# Side-chain swaps in a minibinder against a Pseudoalteromonas DUF5666 protein

The target was a DUF5666 domain-containing protein from Pseudoalteromonas.

Target sequence: MAIPGLIRNFESDTPLPANRFVAADIGDFMATNATGIQSPILGVTEQGTDKKLRVDVVMTQLAPIELGGDFAGGEYAVSDSEGRAIPLDPAAHTEDTEIHVAGKVLEKGDAGTIVDIHIAPFVIIK

Starting binder: SALAQFYAGPEDREFAAMQEENLRINGLSEADIREFARMAEQALRRMQQEEEPSERVRRGEMPPHRMIVLTIAFIREKANQ

In silico complex, binder last:
Amino acid sequence: MAIPGLIRNFESDTPLPANRFVAADIGDFMATNATGIQSPILGVTEQGTDKKLRVDVVMTQLAPIELGGDFAGGEYAVSDSEGRAIPLDPAAHTEDTEIHVAGKVLEKGDAGTIVDIHIAPFVIIK
Amino acid sequence: SALAQFYAGPEDREFAAMQEENLRINGLSEADIREFARMAEQALRRMQQEEEPSERVRRGEMPPHRMIVLTIAFIREKANQ
């Protein structure tokens, strides 16, 4: 039997679109857009921000994520500059860099489409 | 699980397990995870003593985003030892 995922309501100082990675911002229950591999991932926006800049964030299990790159399926994902999923390329991140992995994109998908990610954030510290 | 104490529901405990897995992926032992849990307890107590803690913090919930930040900070600290 599947356990429902954790969804929590956050505030943001700026509008956030749906289906994007978000990072923790300064302050309790504050979220901001994820901007790249250095962004520790909080989760994925569900509907994006409302009129009061409140946002529901999916923090566990599956969430629909917008792709910023092409996925073959079963690949780890990191954030691009707009909080979209791009595949982790271990050869491209070789220097003194923390890499914040958001999870694994389970399906094949093209950039610009929305597919499920299994949310499983972890960090690689080189 | 050492981090389950901060959360009541099963979805919250799954989140706690994810934080423990991040620690384990980074080579931390079960003893390190218990040390982290004690540090997180202290952090929660300090948050409860702030001038206006959120309702969830008053009830003894560790905000999930703070747990993420604490987890990463602890991993960084251990990586530098």

Every structure and binding outcome here was computed, and none was measured.

## Round 1: N22W

Asn22, in binder helix 1, lay against target Phe122 and hydrogen-bonded to the backbone of Val123. With tryptophan there, predicted affinity was much lower. The indole touched both target residues but lost the hydrogen bond, and binder His65 left target Phe10 and Phe29. A small amide probably suited this strand edge better than a bulky ring.

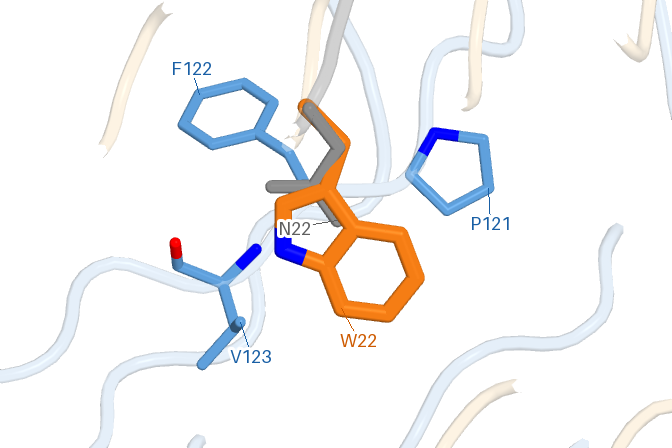
N22W beside target Pro121, Phe122 and Val123, with the old side chain gray, the new one orange and target residues blue. Here and below, any dashes link polar atoms that lie close in one sampled model; a bond that most other predictions lack is treated as absent in the text.

## Round 2: R76E

Arg76, in binder helix 4, formed a salt bridge with target Glu98. Reversing its charge was predicted to be very damaging. The binder could not be placed reliably, plausibly because two acids now faced each other.

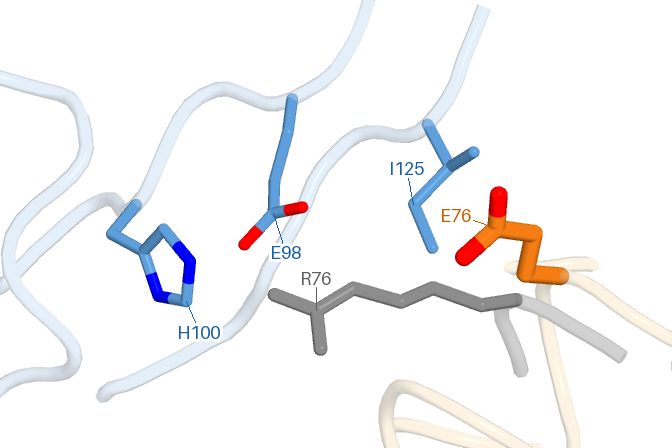
R76E with target Glu98, His100 and Ile125.

## Round 3: N26K/R76K

Lysine replaced both binder Asn26, which hydrogen-bonded to the backbone of target Val123, and Arg76, the partner of target Glu98. The calculation strongly disfavored the pair and gave no dependable binding geometry. Keeping a positive charge at 76 was not enough here, although either swap could have caused the loss.

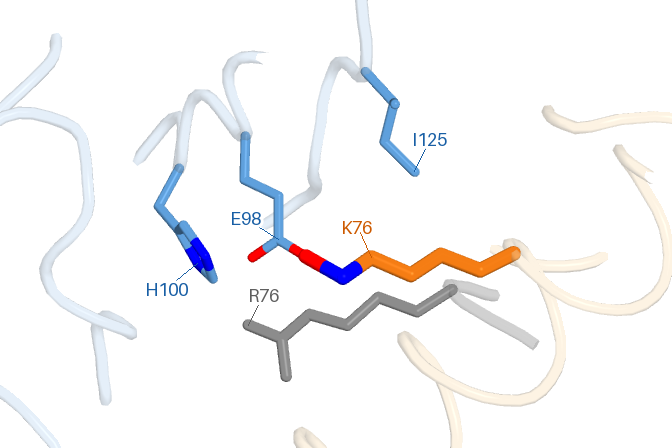
R76K near target Glu98, His100 and Ile125.

## Round 4: I75W

Binder Ile75 rested on target Val123 and Ile125. The tryptophan variant was predicted to bind far more weakly. Its placement was uncertain, so crowding between helix 4 and the target strand was only a likely explanation.

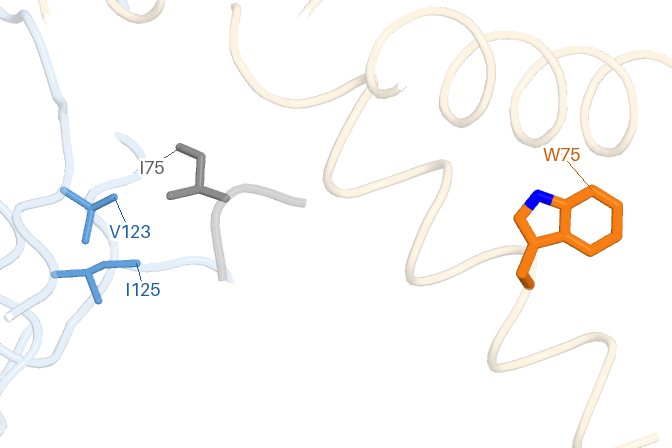
I75W laid onto the earlier design's pose, beside target Val123 and Ile125.

## Round 5: H65W

His65, in binder helix 4, touched target Phe10, Asp28 and Phe29 and hydrogen-bonded to the Phe29 backbone. The swap was predicted to diminish binding. Trp65 lay along target Ala24, Gly27 and Asp28, bonding to the Asp28 backbone instead. The larger ring apparently did not fit beside the two phenylalanines.

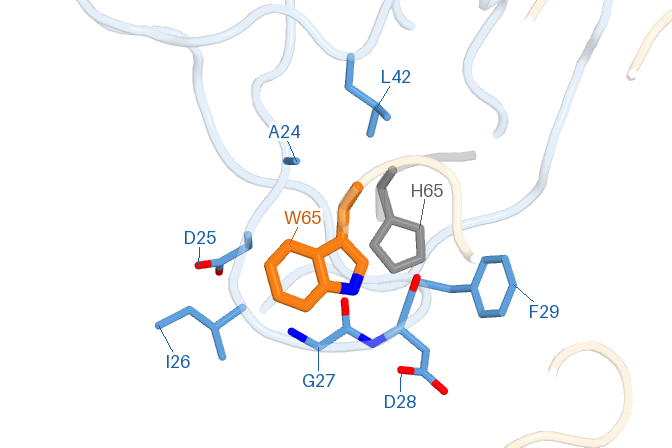
H65W with the target stretch from Ala24 to Phe29, and Leu42.

## Round 6: E11W

Glu11, in binder helix 1, leaned on target Leu6. Tryptophan was predicted to be tolerated, with about the same affinity, and was not carried forward. Trp11 kept the Leu6 contact amid small shifts elsewhere, suggesting that this position did not require a negative charge.

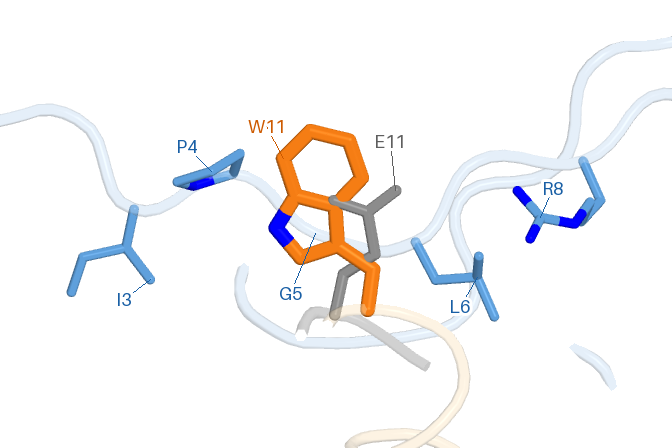
E11W beside target Ile3 through Leu6, and Arg8.

## Round 7: E11F/P64W

Binder Glu11 contacted target Leu6, while Pro64, early in helix 4, met target Met59. Making both aromatic lowered predicted affinity sharply, and no trustworthy pose emerged. Since position 11 had accepted tryptophan, bulk at 64 was the likelier cause, but neither swap was tested alone.

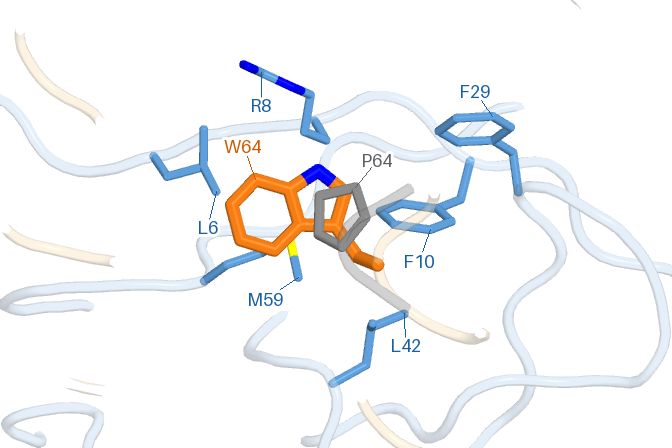
P64W laid onto the earlier design's pose, among target residues including Leu6, Phe10 and Met59.

## Round 8: H65Y/I75T

The binder's His65 sat against target Phe10, Asp28 and Phe29, and its Ile75 against Val123 and Ile125. This combination was disfavored by the calculation. Tyr65 moved to target Ala24, Asp25 and Ile26, Thr75 kept only Ile125, and binder Pro64 lost target Met59. Weaker nonpolar packing at either site may have outweighed a new hydrogen bond from binder Asn26 to the target Ile125 backbone.

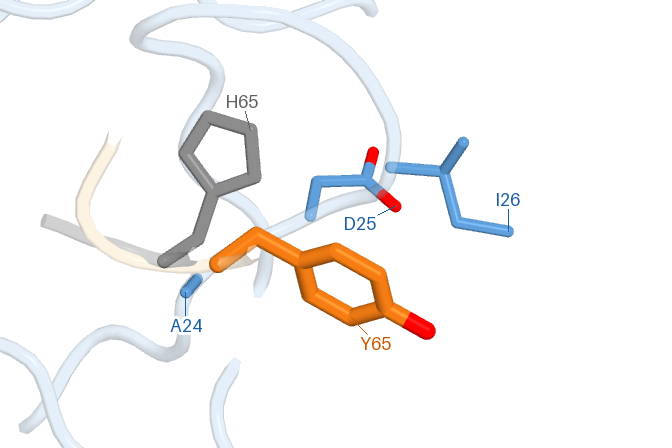
H65Y with the old binder laid onto the new pose, near target Ala24, Asp25 and Ile26.

## Round 9: M18W/R76N

Binder Met18 nestled against target Thr60 and Ile119, and Arg76 paired with target Glu98. The double swap was predicted to bind much more weakly. Trp18 shifted to target Ala120, while Asn76 merely grazed Ile125 and made no salt bridge. Both changes could have contributed.

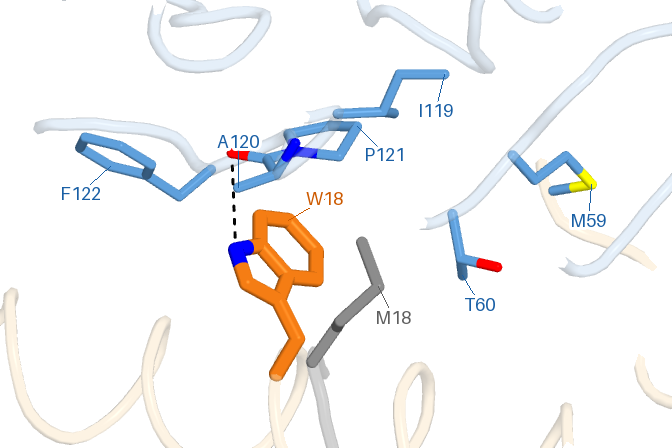
M18W with target Met59, Thr60 and Ile119 through Phe122.

## Round 10: T71V

Thr71, in binder helix 4, had no consistent contact with the target. Valine was predicted to be advantageous, and T71V became the baseline. Val71 made no lasting contact either, so the interface did not explain the gain. Exchanging a hydroxyl for a methyl may have improved the binder's own packing.

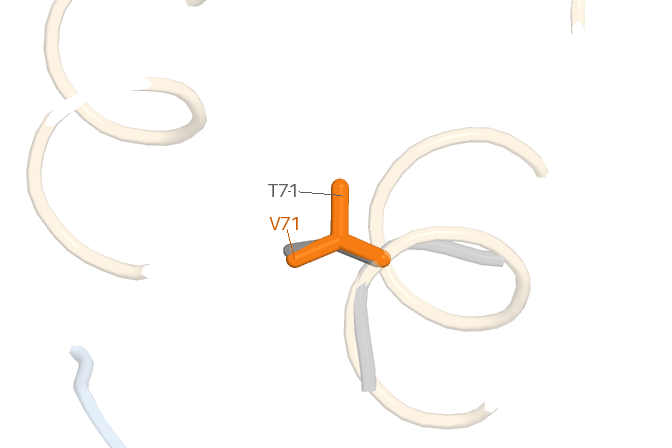
T71V, with no target residue close enough to be drawn.

## Round 11: R66W

Binder Arg66 had paired with target Asp28 in the starting design but had no regular partner in the new baseline. Tryptophan was predicted to diminish binding greatly. It only brushed target Ile26 and Asp28, and binder Glu61 lost its salt bridge to target Arg8. A positive charge near Asp28 may have mattered even without a fixed pairing.

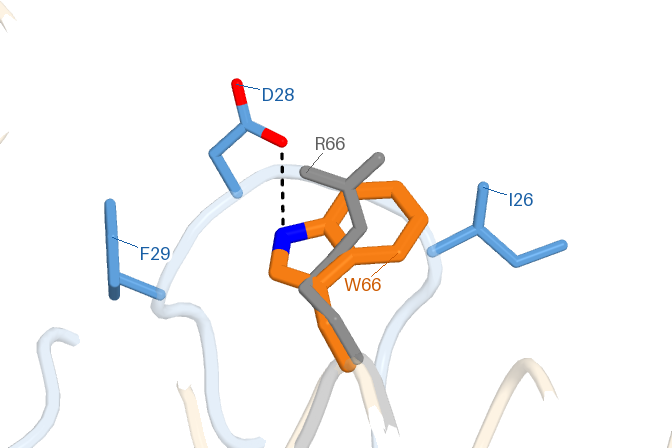
R66W near target Ile26, Asp28 and Phe29.

## Round 12: H65F

In the baseline, binder His65 was tucked against target Phe10 and Phe29. Predicted affinity was far lower with phenylalanine, which touched only target Ala24. Like tryptophan and tyrosine, it left the aromatic pair, suggesting that the site depended on histidine's compact, polar ring.

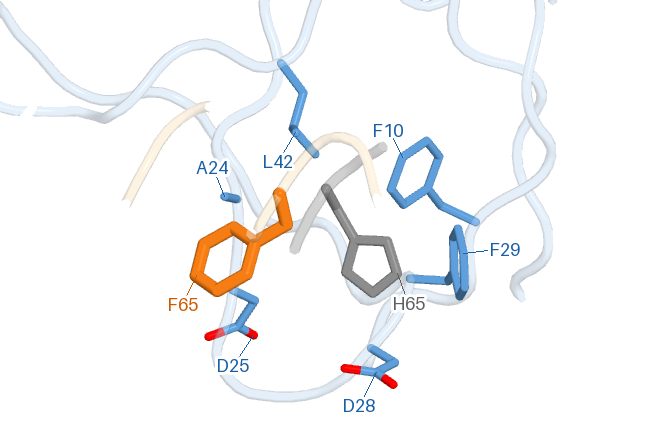
H65F among target residues including Phe10, Ala24, Asp28 and Phe29.

## Round 13: N22M/I75Y

Binder Asn22 touched target Phe122 and bonded to the Val123 backbone, while binder Ile75 covered Val123 and Ile125. Together the swaps were predicted to be severely damaging. Met22 reached target Ala120 and Phe122 without the hydrogen bond, and Tyr75 held only Ile125. As in round 1, binder His65 left target Phe10 and Phe29, hinting that changes along this strand could unseat distant contacts.

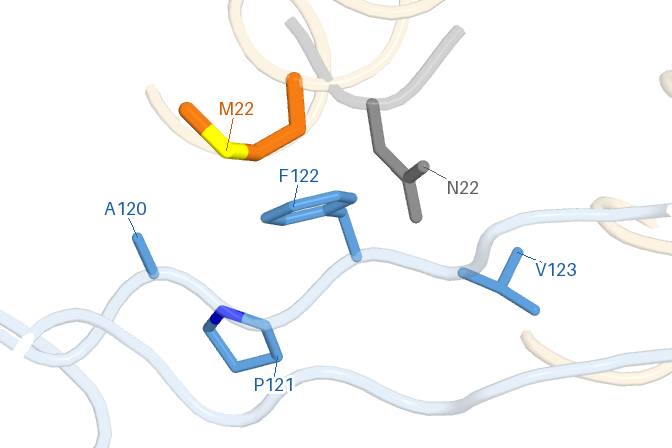
N22M beside target Ala120 through Val123.

## Round 14: E11S

Serine replaced binder Glu11, the neighbor of target Leu6. The calculation disfavored it heavily. Ser11 still touched Leu6 and added a hydrogen bond to the target Pro4 backbone, so the contacts did not account for the drop. Given the tolerance for tryptophan, side-chain size may have mattered more than charge.

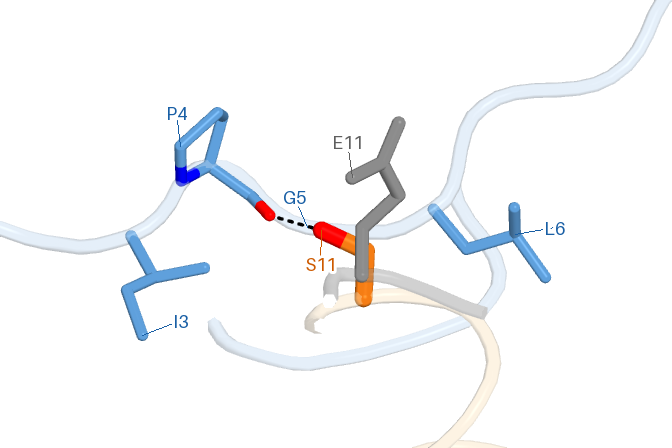
E11S with target Ile3, Pro4, Gly5 and Leu6.

## Round 15: N22F/I25L

Binder Asn22 and Ile25 both met target Phe122, with Asn22 also bonding to the Val123 backbone. The variant was predicted to bind far more weakly, and its position on the target was unresolved. Phenylalanine could not supply the amide's hydrogen bond, consistent with the earlier swaps at 22, though the share due to I25L remained unknown.

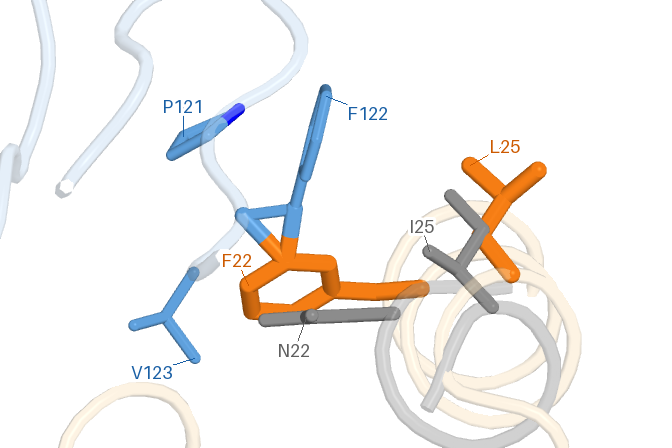
N22F/I25L near target Pro121, Phe122 and Val123.

## Round 16: D12E/R56E

Two binder residues faced target Arg8: Asp12 in helix 1 formed a salt bridge with it, and Arg56 in helix 3 held a like charge nearby. Changing both to glutamate was predicted to boost binding, and the pair joined T71V in the baseline.

Both glutamates bridged to Arg8, and Glu12 also reached target Leu6, while binder Glu61 gave up its own bridge to Arg8. Turning repulsion into attraction at 56 and lengthening the side chain at 12 were both plausible contributors, which this round could not separate.

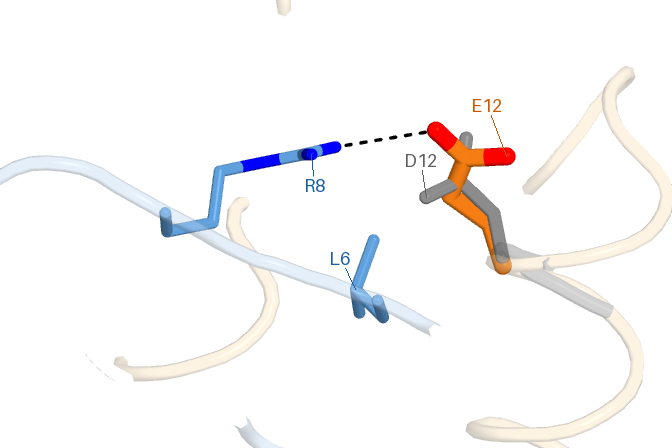
D12E with target Leu6 and Arg8.

## Round 17: E11N/E12D

Binder Glu11 and Glu12 both touched target Leu6, and Glu12 paired with Arg8. Predicted affinity was lower once both were shortened. Asn11 bonded to the target Pro4 backbone and touched Gly5, while Asp12 kept the salt bridge. Neither reached Leu6, which may have been the cost.

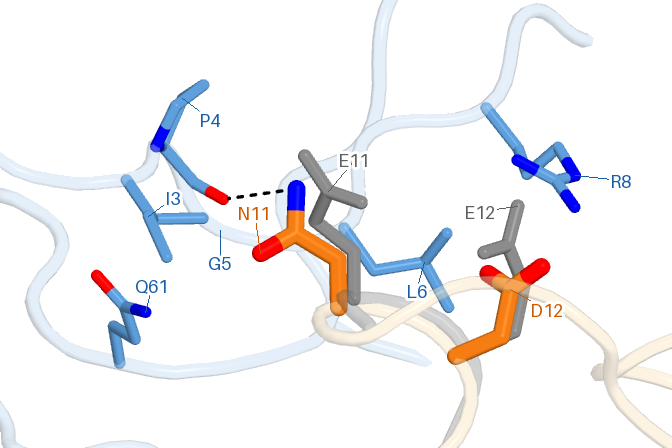
E11N/E12D among target residues including Pro4, Gly5, Leu6 and Arg8.

## Round 18: E12M/M18K

The binder's Glu12 engaged target Leu6 and Arg8, and its Met18 lay on Thr60 and Ile119. These swaps were predicted to be highly damaging. Met12 kept Leu6 without the salt bridge, Lys18 found no stable partner, and binder Phe15 lost target Leu6 and Met59. Removing an ion pair and putting a charge by a largely nonpolar patch could each have hurt.

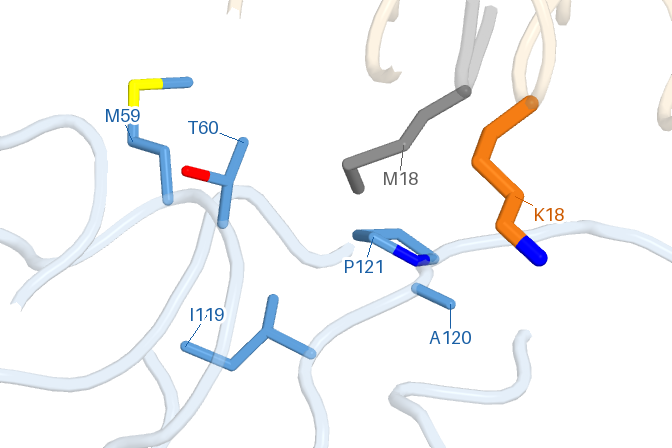
M18K with target Met59, Thr60 and Ile119 through Pro121.

## Round 19: M18S/P64E

Binder Met18 contacted target Thr60 and Ile119, and binder Pro64 contacted Leu6 and Met59. The pair was predicted to be tolerated, with no clear change in affinity, so the baseline stood. Ser18 only skimmed target Ala120 and Pro121, whereas Glu64 kept proline's partners and added a salt bridge to target Arg8. A gain at 64 may have offset a loss at 18, or both swaps may have been nearly neutral.

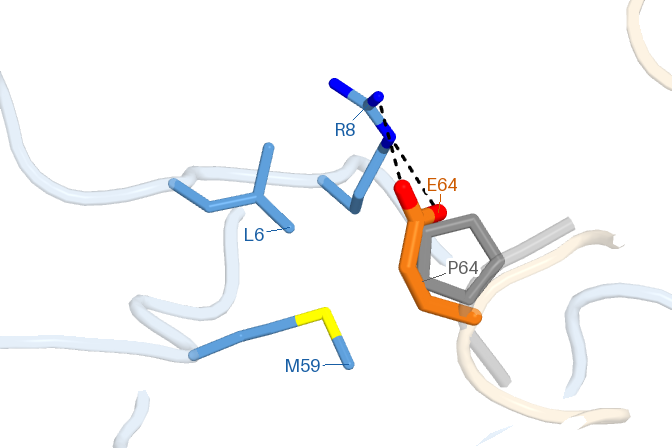
P64E beside target Leu6, Arg8 and Met59.

## The design carried forward

The best design overall was D12E/R56E/T71V, from round 16. It was predicted to bind much more tightly than the start, and its interface was modelled with confidence.

Final binder: SALAQFYAGPEEREFAAMQEENLRINGLSEADIREFARMAEQALRRMQQEEEPSEEVRRGEMPPHRMIVLVIAFIREKANQ

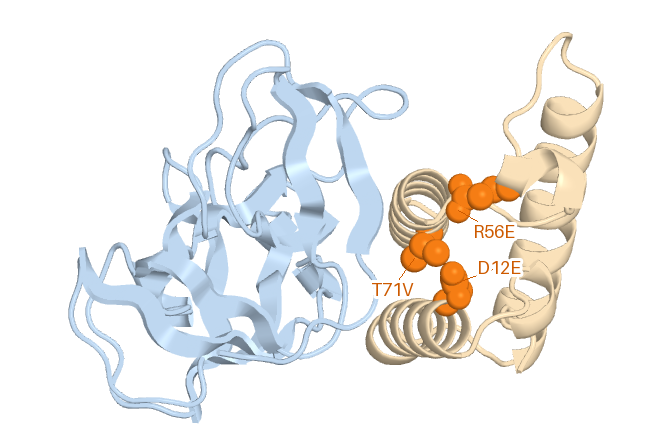
The whole final complex, with the target pale blue, the binder pale orange and the D12E/R56E/T71V side chains as orange spheres.

## What this target wants from a binder

The predictions favored complementary charges: glutamates at binder positions 12 and 56 around target Arg8, arginine at 76 opposite target Glu98, and arginine at 66 near target Asp28. They also favored asparagines at 22 and 26, whose amides bonded to the backbone of target Val123.

The preferred packing depended on fit. Binder His65 suited target Phe10 and Phe29 better than any larger ring, and isoleucine at 75 suited target Val123. Side chains at 11 and 12 did best with at least glutamate's length beside target Leu6. Valine was favored at 71 despite lacking a target partner. Binder Met18 covered target Thr60 and Ile119, although serine was tolerated there alongside P64E. The binder's Phe15, Ile68 and Ile72 also supplied nonpolar contacts but were never varied.

The calculations argued against larger aromatics at 22, 65, 66 and 75, an acid at 76, and serine at 11. Tryptophan at 18 or 64 and lysine at 18, 26 or 76 were suspect too, but appeared only in paired swaps. New hydrogen bonds alone did not ensure higher predicted affinity, as the short polar residues at 11 showed.